Mutating a nanobody against a DUSAM domain-containing protein

The target is a DUSAM domain-containing protein from Archangiaceae: MNEPHDWDKVLGLYARLERNEAIEPNADVHALCRRVARDVAISDDDAERALLTTQGTETLVREMRRRIFEGSRRLSRAFAESDRRKKSGDVAGAREVLEGVLAVEIVPLYRQHATTMLDYVDDPED

The starting nanobody, numbered sequentially like the target, is: QVQLQESGGGSVQAGGSLKLSCAASGRIDSIDILGWFRQAPGQDREFVATIFSGGITNYADSVKGRFTISRDNAKNTGYLQMNSLKPEDTAVYYCAAIVTLRGGSGPSYLYWGQGTQVTVSS

Predicted complex (target, then binder):
Amino acid sequence: MNEPHDWDKVLGLYARLERNEAIEPNADVHALCRRVARDVAISDDDAERALLTTQGTETLVREMRRRIFEGSRRLSRAFAESDRRKKSGDVAGAREVLEGVLAVEIVPLYRQHATTMLDYVDDPED
Amino acid sequence: QVQLQESGGGSVQAGGSLKLSCAASGRIDSIDILGWFRQAPGQDREFVATIFSGGITNYADSVKGRFTISRDNAKNTGYLQMNSLKPEDTAVYYCAAIVTLRGGSGPSYLYWGQGTQVTVSS
Repeated sequence: MNEPHDWDKVLGLYARLERNEAIEPNADVHALCRRVARDVAISDDDAERALLTTQGTETLVREMRRRIFEGSRRLSRAFAESDRRKKSGDVAGAREVLEGVLAVEIVPLYRQHATTMLDYVDDPED
Repeated sequence: QVQLQESGGGSVQAGGSLKLSCAASGRIDSIDILGWFRQAPGQDREFVATIFSGGITNYADSVKGRFTISRDNAKNTGYLQMNSLKPEDTAVYYCAAIVTLRGGSGPSYLYWGQGTQVTVSS
């Protein structure tokens, strides 16, 4: 019942590529890539085009990993800075930091997290 | 409601190790993000580390290679393993979590713990 998260599986595929190991082209890998591509806002058409070749699949895995990691870094930095500003009494500045994430972030889950953080900043109670 | 409780703080000499825990209690479906922050006297609260669903981690530069964030989803608990501790690591350490509540696909909420003191002496 403790199957790894889809994103963990993609990070595993990426680790294989970094070791110069082949990704086995099978239905399970393609299904995973389709699911994660949607998670990170890669269109179905782009994902299907990528999956037609081994090289395309590798490029897709690298791009999905890039969006996953860059988004996590962006959100972590914004989390820290918005907290610092709210604690110092600069609620408007705390909002601006998180709105800045929403202005550039396309990964739906990270957008949802930024919205949750915005709701927290708006709460007048600590 | 969800409550976060930190534990594992204490006093150690420089070079020592501590492992902090953050136990989440309540009707929890998932912990989506768990993070550790710290605040030294007279300083702003600063980021230490985060772990996301899917296991992605981020660290402040000052702790990379010395601290490791981890989680145990079955126990709704996060951890911060702190090795090679330095006096500048002295602070109150807070955990924070974005949590999805049990009982539906409702919105996530951000919670903070009360903090645990870590003191590193020379």

All structures and outcomes here come from computed predictions, with no affinities measured.

Round 1 makes two mutations in the binder's CDR2, F52->M and N58->W. F52 packs against the target's S72, L75 and Y110, while N58 hydrogen-bonds to S72 and S76 and rests against R73. The pair is predicted to be very harmful, and the starting design stays the incumbent, the best so far. No reliable binding pose emerges. Losing the ring or crowding a polar site could each be responsible.

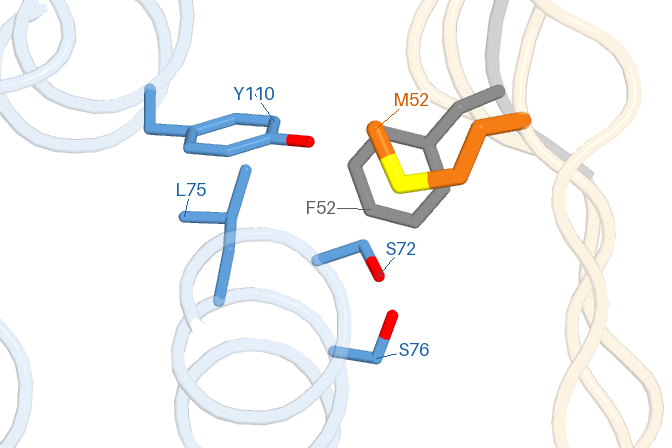
F52->M beside target S72, L75, S76 and Y110, with the old side chain gray, the new one orange and target residues blue. These views use one predicted model apiece and draw its polar contacts as dashes; a bond that most other predictions lack is treated as absent in the text.

Round 2 tries S108->T and L110->P in CDR3. The binder's S108 grazes target Q112 and T116, and its L110 lies against target F79 and Y120. This combination is computed to be strongly unfavorable. T108 brushes only T116, and P110 keeps F79 but loses Y120. The binder's P107 and Y109 gain contacts while its I98 and W112 lose some, suggesting that proline reshapes the loop.

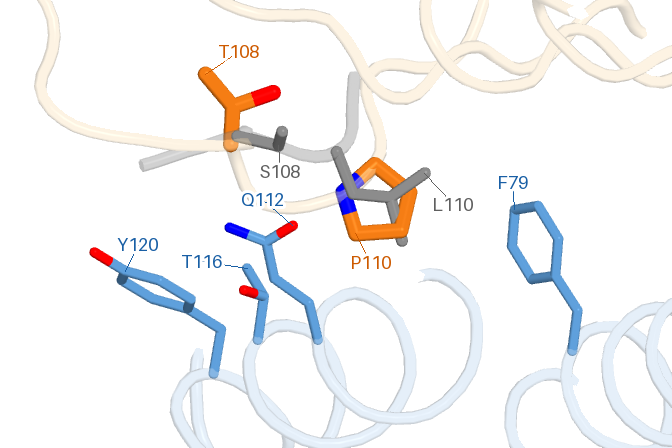
L110->P and S108->T with target F79, Q112, T116 and Y120.

Round 3 combines F52->Y with L110->W, enlarging the binder residues that touch target S72, L75 and Y110 on one side and F79 and Y120 on the other. The change is predicted to be severely harmful. The complex has no dependable pose, so we cannot tell which site, if either, lacks room.

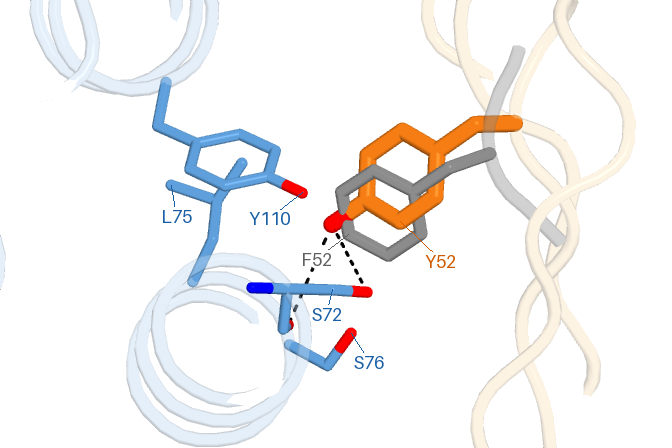
F52->Y near target S72, L75, S76 and Y110.

In round 4 the sole mutation is I98->L, at a CDR3 residue packed against target H113, T116 and M117. It is computed to be unfavorable. Leucine touches the same three residues, while binder T50 gains packing on S76 and binder R45 loses it on K87. These contacts do not explain the decline, though isoleucine's branch near the backbone may fit better.

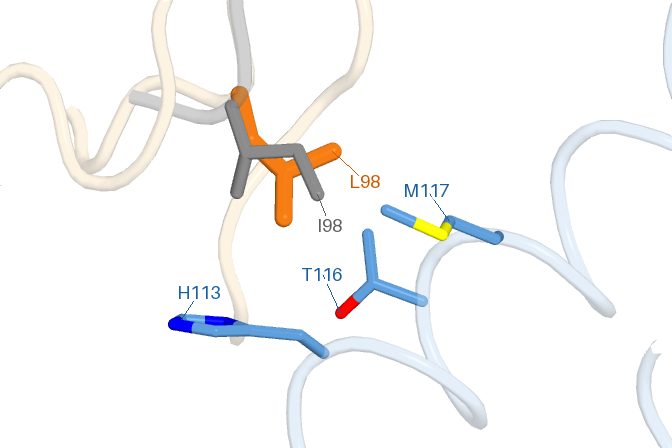
I98->L against target H113, T116 and M117.

Round 5 puts a polar amide against the same three target residues with I98->N. The mutation is predicted to be very harmful, and no trustworthy pose is found. Burying an amide without hydrogen-bond partners is costly, which may be why it fares worse than leucine.

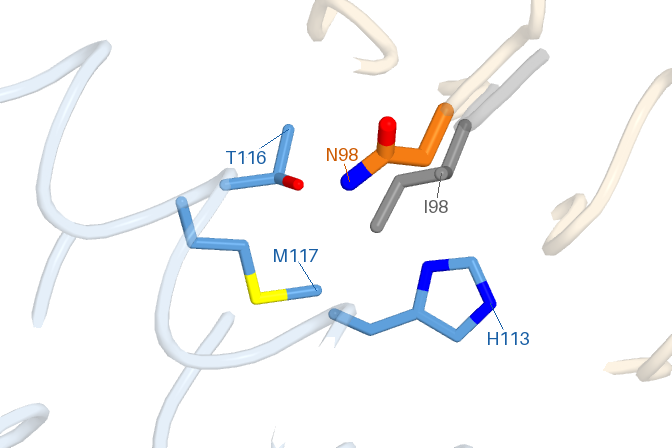
I98->N with target H113, T116 and M117.

Round 6 pairs I56->K in CDR2 with Y109->W in CDR3. I56 sits against the target's L11, I68 and F69, whereas binder Y109 only skims T116. Together they are computed to be highly unfavorable, leaving the pose uncertain. A charge on that hydrophobic patch is a plausible cause, but the tryptophan may contribute.

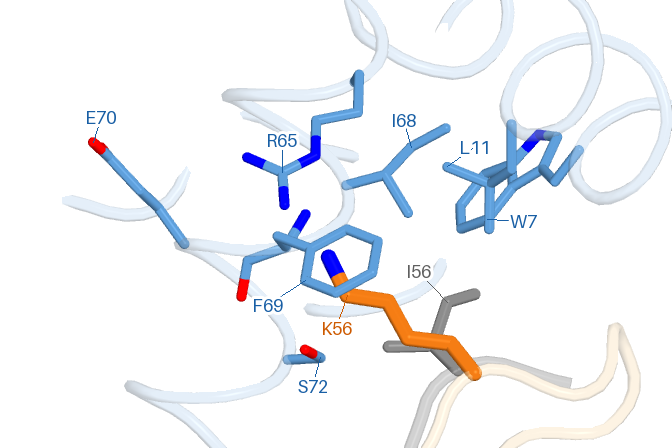
I56->K, overlaid on the earlier design's pose, near target W7, L11, I68 and F69.

Round 7 tests I98->Y, replacing the isoleucine on target H113, T116 and M117 with an aromatic ring. A strongly harmful effect is predicted, again without a settled pose. Read alongside leucine and asparagine, this suggests a site that selects for shape as well as hydrophobicity.

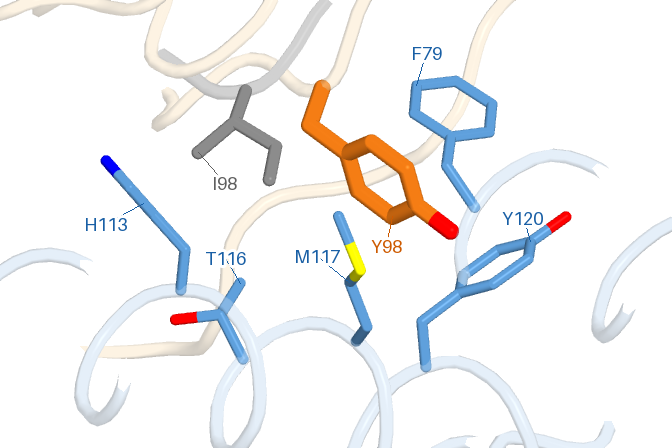
I98->Y among target F79, H113, T116, M117 and Y120.

Round 8 shortens two CDR3 side chains with T100->S and L110->A. T100 has no steady contact with the target, while L110 touches F79 and Y120. The result is computed to be very unfavorable. S100 also stays clear of the target, and A110 retains Y120 but no longer reaches F79. Reduced cover over that ring is the likelier cause, although neither mutation is tested alone.

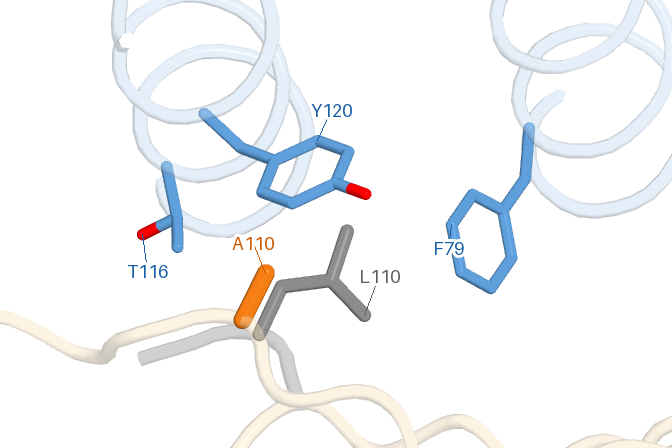
L110->A beside target F79, T116 and Y120.

Round 9 joins F52->Y to N58->S, altering the binder's ring on target S72, L75 and Y110 and its amide bonded to S72 and S76. These mutations are predicted to be markedly harmful. No convincing pose results. Serine may be too short to preserve the hydrogen bonds, but tyrosine is common to this round and round 3, so it is also suspect.

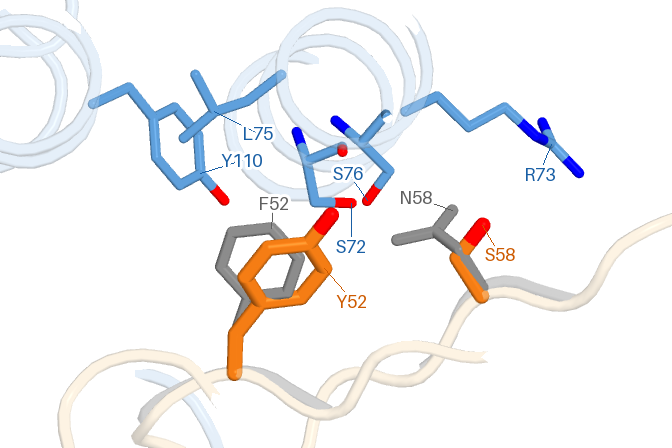
F52->Y and N58->S, overlaid on the earlier design's pose, with target S72, R73, L75, S76 and Y110.

Round 10 brings I33->Y in CDR1 together with S108->A. I33 packs on target H113, and S108 lightly touches Q112 and T116. The pair is computed to be strongly unfavorable. Y33 meets M117 instead of H113, and A108 just grazes T116. Binder F52 picks up H113, while N58 loses its packing on S76. The larger ring may disturb its neighbors, though the missing hydroxyl at 108 could matter too.

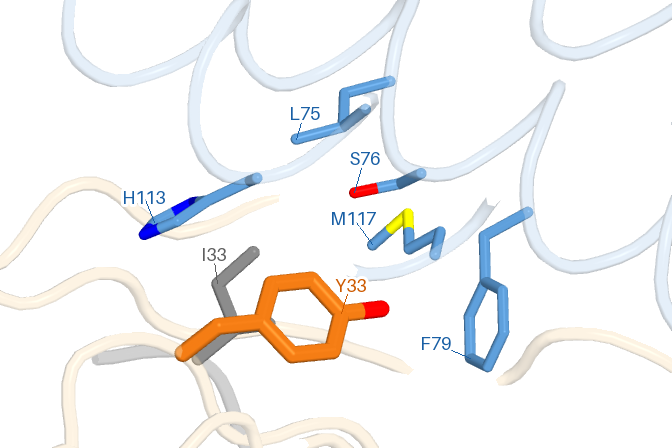
I33->Y with target L75, F79, H113 and M117.

Round 11 makes F52->L alone, removing the binder's ring from target S72, L75 and Y110. It is predicted to be very harmful. Leucine keeps S72 and Y110 but loses L75, and binder N58 loses its hydrogen bond to S72. New contacts from binder I33, I56 and S108 evidently do not compensate. The site seems to need phenylalanine's broad, flat face.

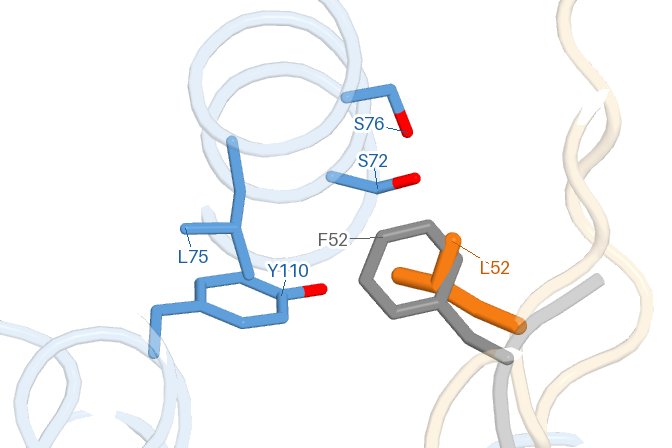
F52->L near target S72, L75, S76 and Y110.

Round 12 adds a methyl group in CDR2 with G54->A. The glycine makes only glancing contact with target H5, D8 and L11. This mutation is computed to be favorable, and the variant becomes the incumbent. A54 packs against H5 and W7, although binder I56 gives up L11. The methyl probably fills a small gap, and it may also steady the loop.

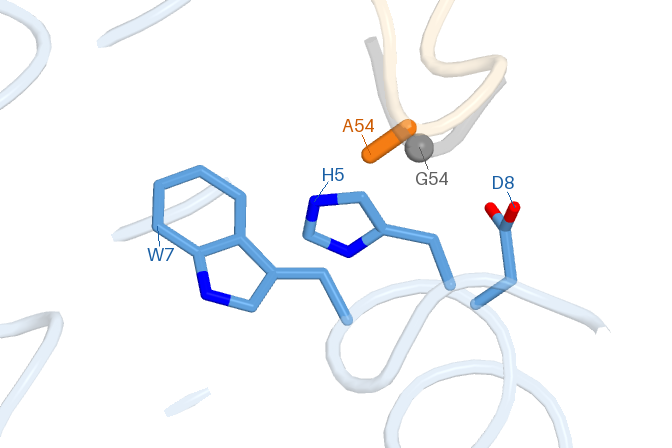
G54->A beside target H5, W7 and D8.

Round 13, now carrying A54, tries F52->D at the position that covers target S72, L75 and Y110. The prediction is that it is severely harmful. Aspartate hardly reaches Y110 and loses the other two, and a hydrogen bond that binder S108 makes to T116 in the incumbent disappears. A short, charged group is probably a poor replacement for a packed ring.

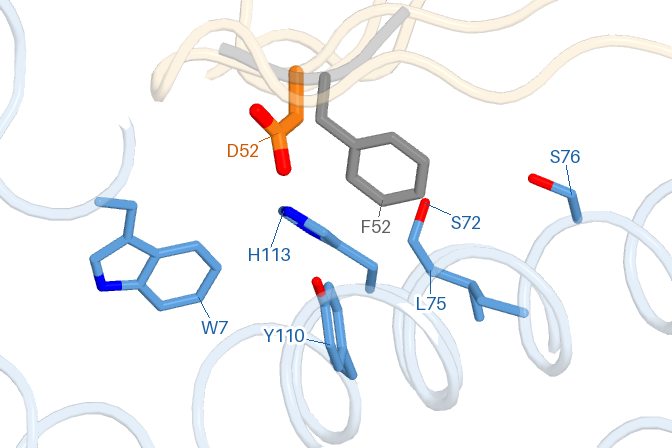
F52->D with target W7, S72, L75, Y110 and H113.

Round 14 combines I33->L with S108->T. In the incumbent, I33 touches target H113, and S108 hydrogen-bonds to T116 through both backbone and side chain. The pair is predicted to be helpful and joins A54 in a new incumbent. L33 reaches F79 as well as H113, while T108 keeps only the side-chain bond. Binder F52 gains H113, N58 adds a bond to the backbone of S72, and D32 loses H113. Fuller packing may explain the gain, but neither mutation can be credited alone. T108 also featured in round 2, which hints that proline was the problem there.

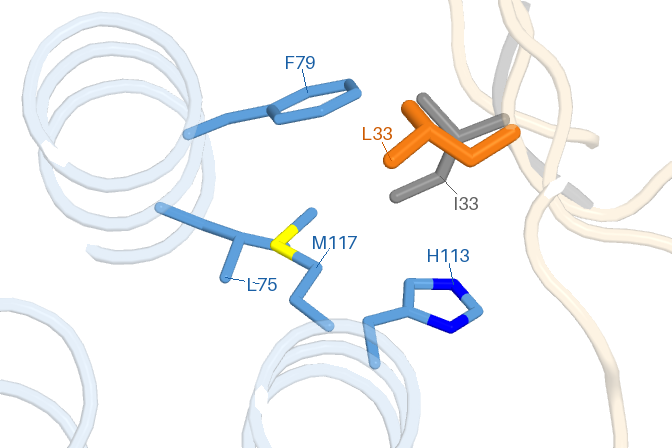
I33->L among target L75, F79, H113 and M117.

Round 15 makes N58->F. The binder's asparagine now bonds to target S76 and to both the side chain and backbone of S72, and it packs on R73 and S76. The mutation is computed to be highly unfavorable, and no reliable pose remains. Phenylalanine is bulkier and cannot make those bonds, so a compact polar group seems to be needed here.

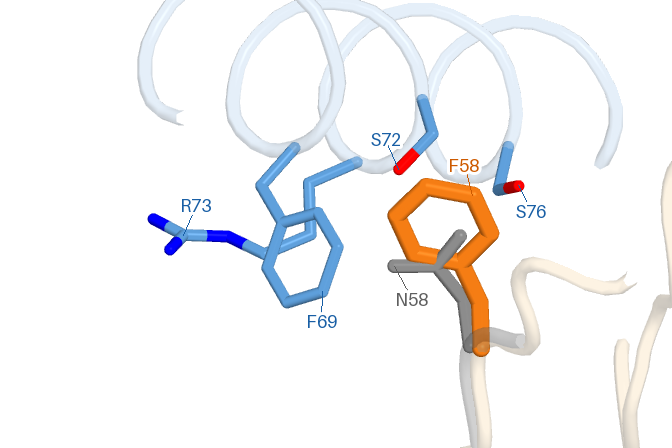
N58->F, overlaid on the earlier design's pose, near target F69, S72, R73 and S76.

Round 16 repeats F52->L in the current incumbent, where the ring touches target S72, L75, Y110 and H113. Here too it is predicted to be very harmful. Leucine holds only Y110, and binder W112 loses its hydrogen bond to Y120. The same outcome in two backgrounds strengthens the inference that the ring's shape matters.

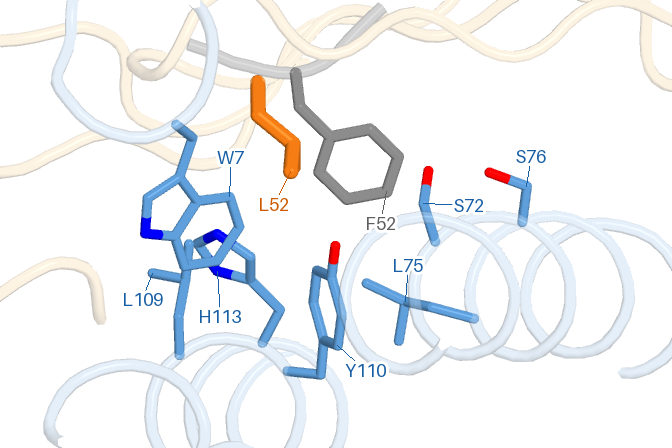
F52->L with target W7, S72, L75, Y110 and H113.

The best design overall is the incumbent from round 14, carrying I33->L, G54->A and S108->T. It is computed to be far more favorable than the start, with a confidently predicted interface.

Its sequence is: QVQLQESGGGSVQAGGSLKLSCAASGRIDSIDLLGWFRQAPGQDREFVATIFSAGITNYADSVKGRFTISRDNAKNTGYLQMNSLKPEDTAVYYCAAIVTLRGGSGPTYLYWGQGTQVTVSS

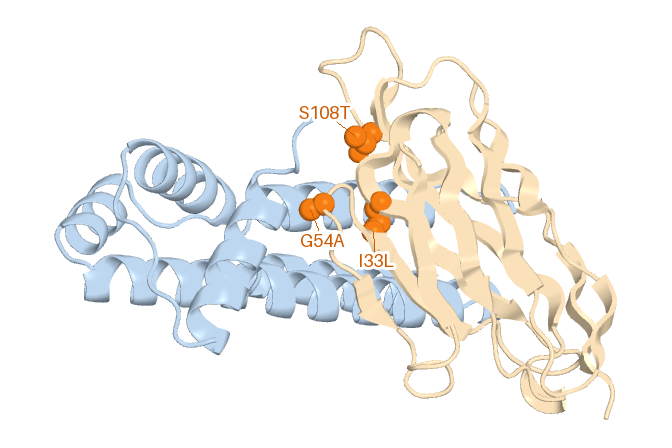
The final complex, with the target pale blue, the binder pale orange and side chains that differ from the start as orange spheres.

For this target, the predictions favor closely fitted hydrophobic side chains around a small polar center. On the binder, they favor phenylalanine at 52 against target S72, L75, Y110 and H113, isoleucine at 98 against H113, T116 and M117, and asparagine at 58 bonding to S72 and S76. At the edge, alanine suits 54, beside target H5 and W7. Leucine at 33 and threonine at 108 are favored as a pair.

In the modelled complex, target F79 is covered by the binder's L33, F37, A96, L110 and W112, with the last two also meeting Y120. Binder I56 lies on target W7, I68 and F69. The framework takes part as well, with F47 on target S76 and A80 and R45 forming a salt bridge to D83, though no round mutates it.

The predictions argue against smaller or charged residues at binder position 52, an aromatic ring at 58, and leucine, asparagine or tyrosine at 98. Lysine at 56, tyrosine at 33 or 52, and proline, alanine or tryptophan at 110 also look risky, but each is seen only alongside another mutation.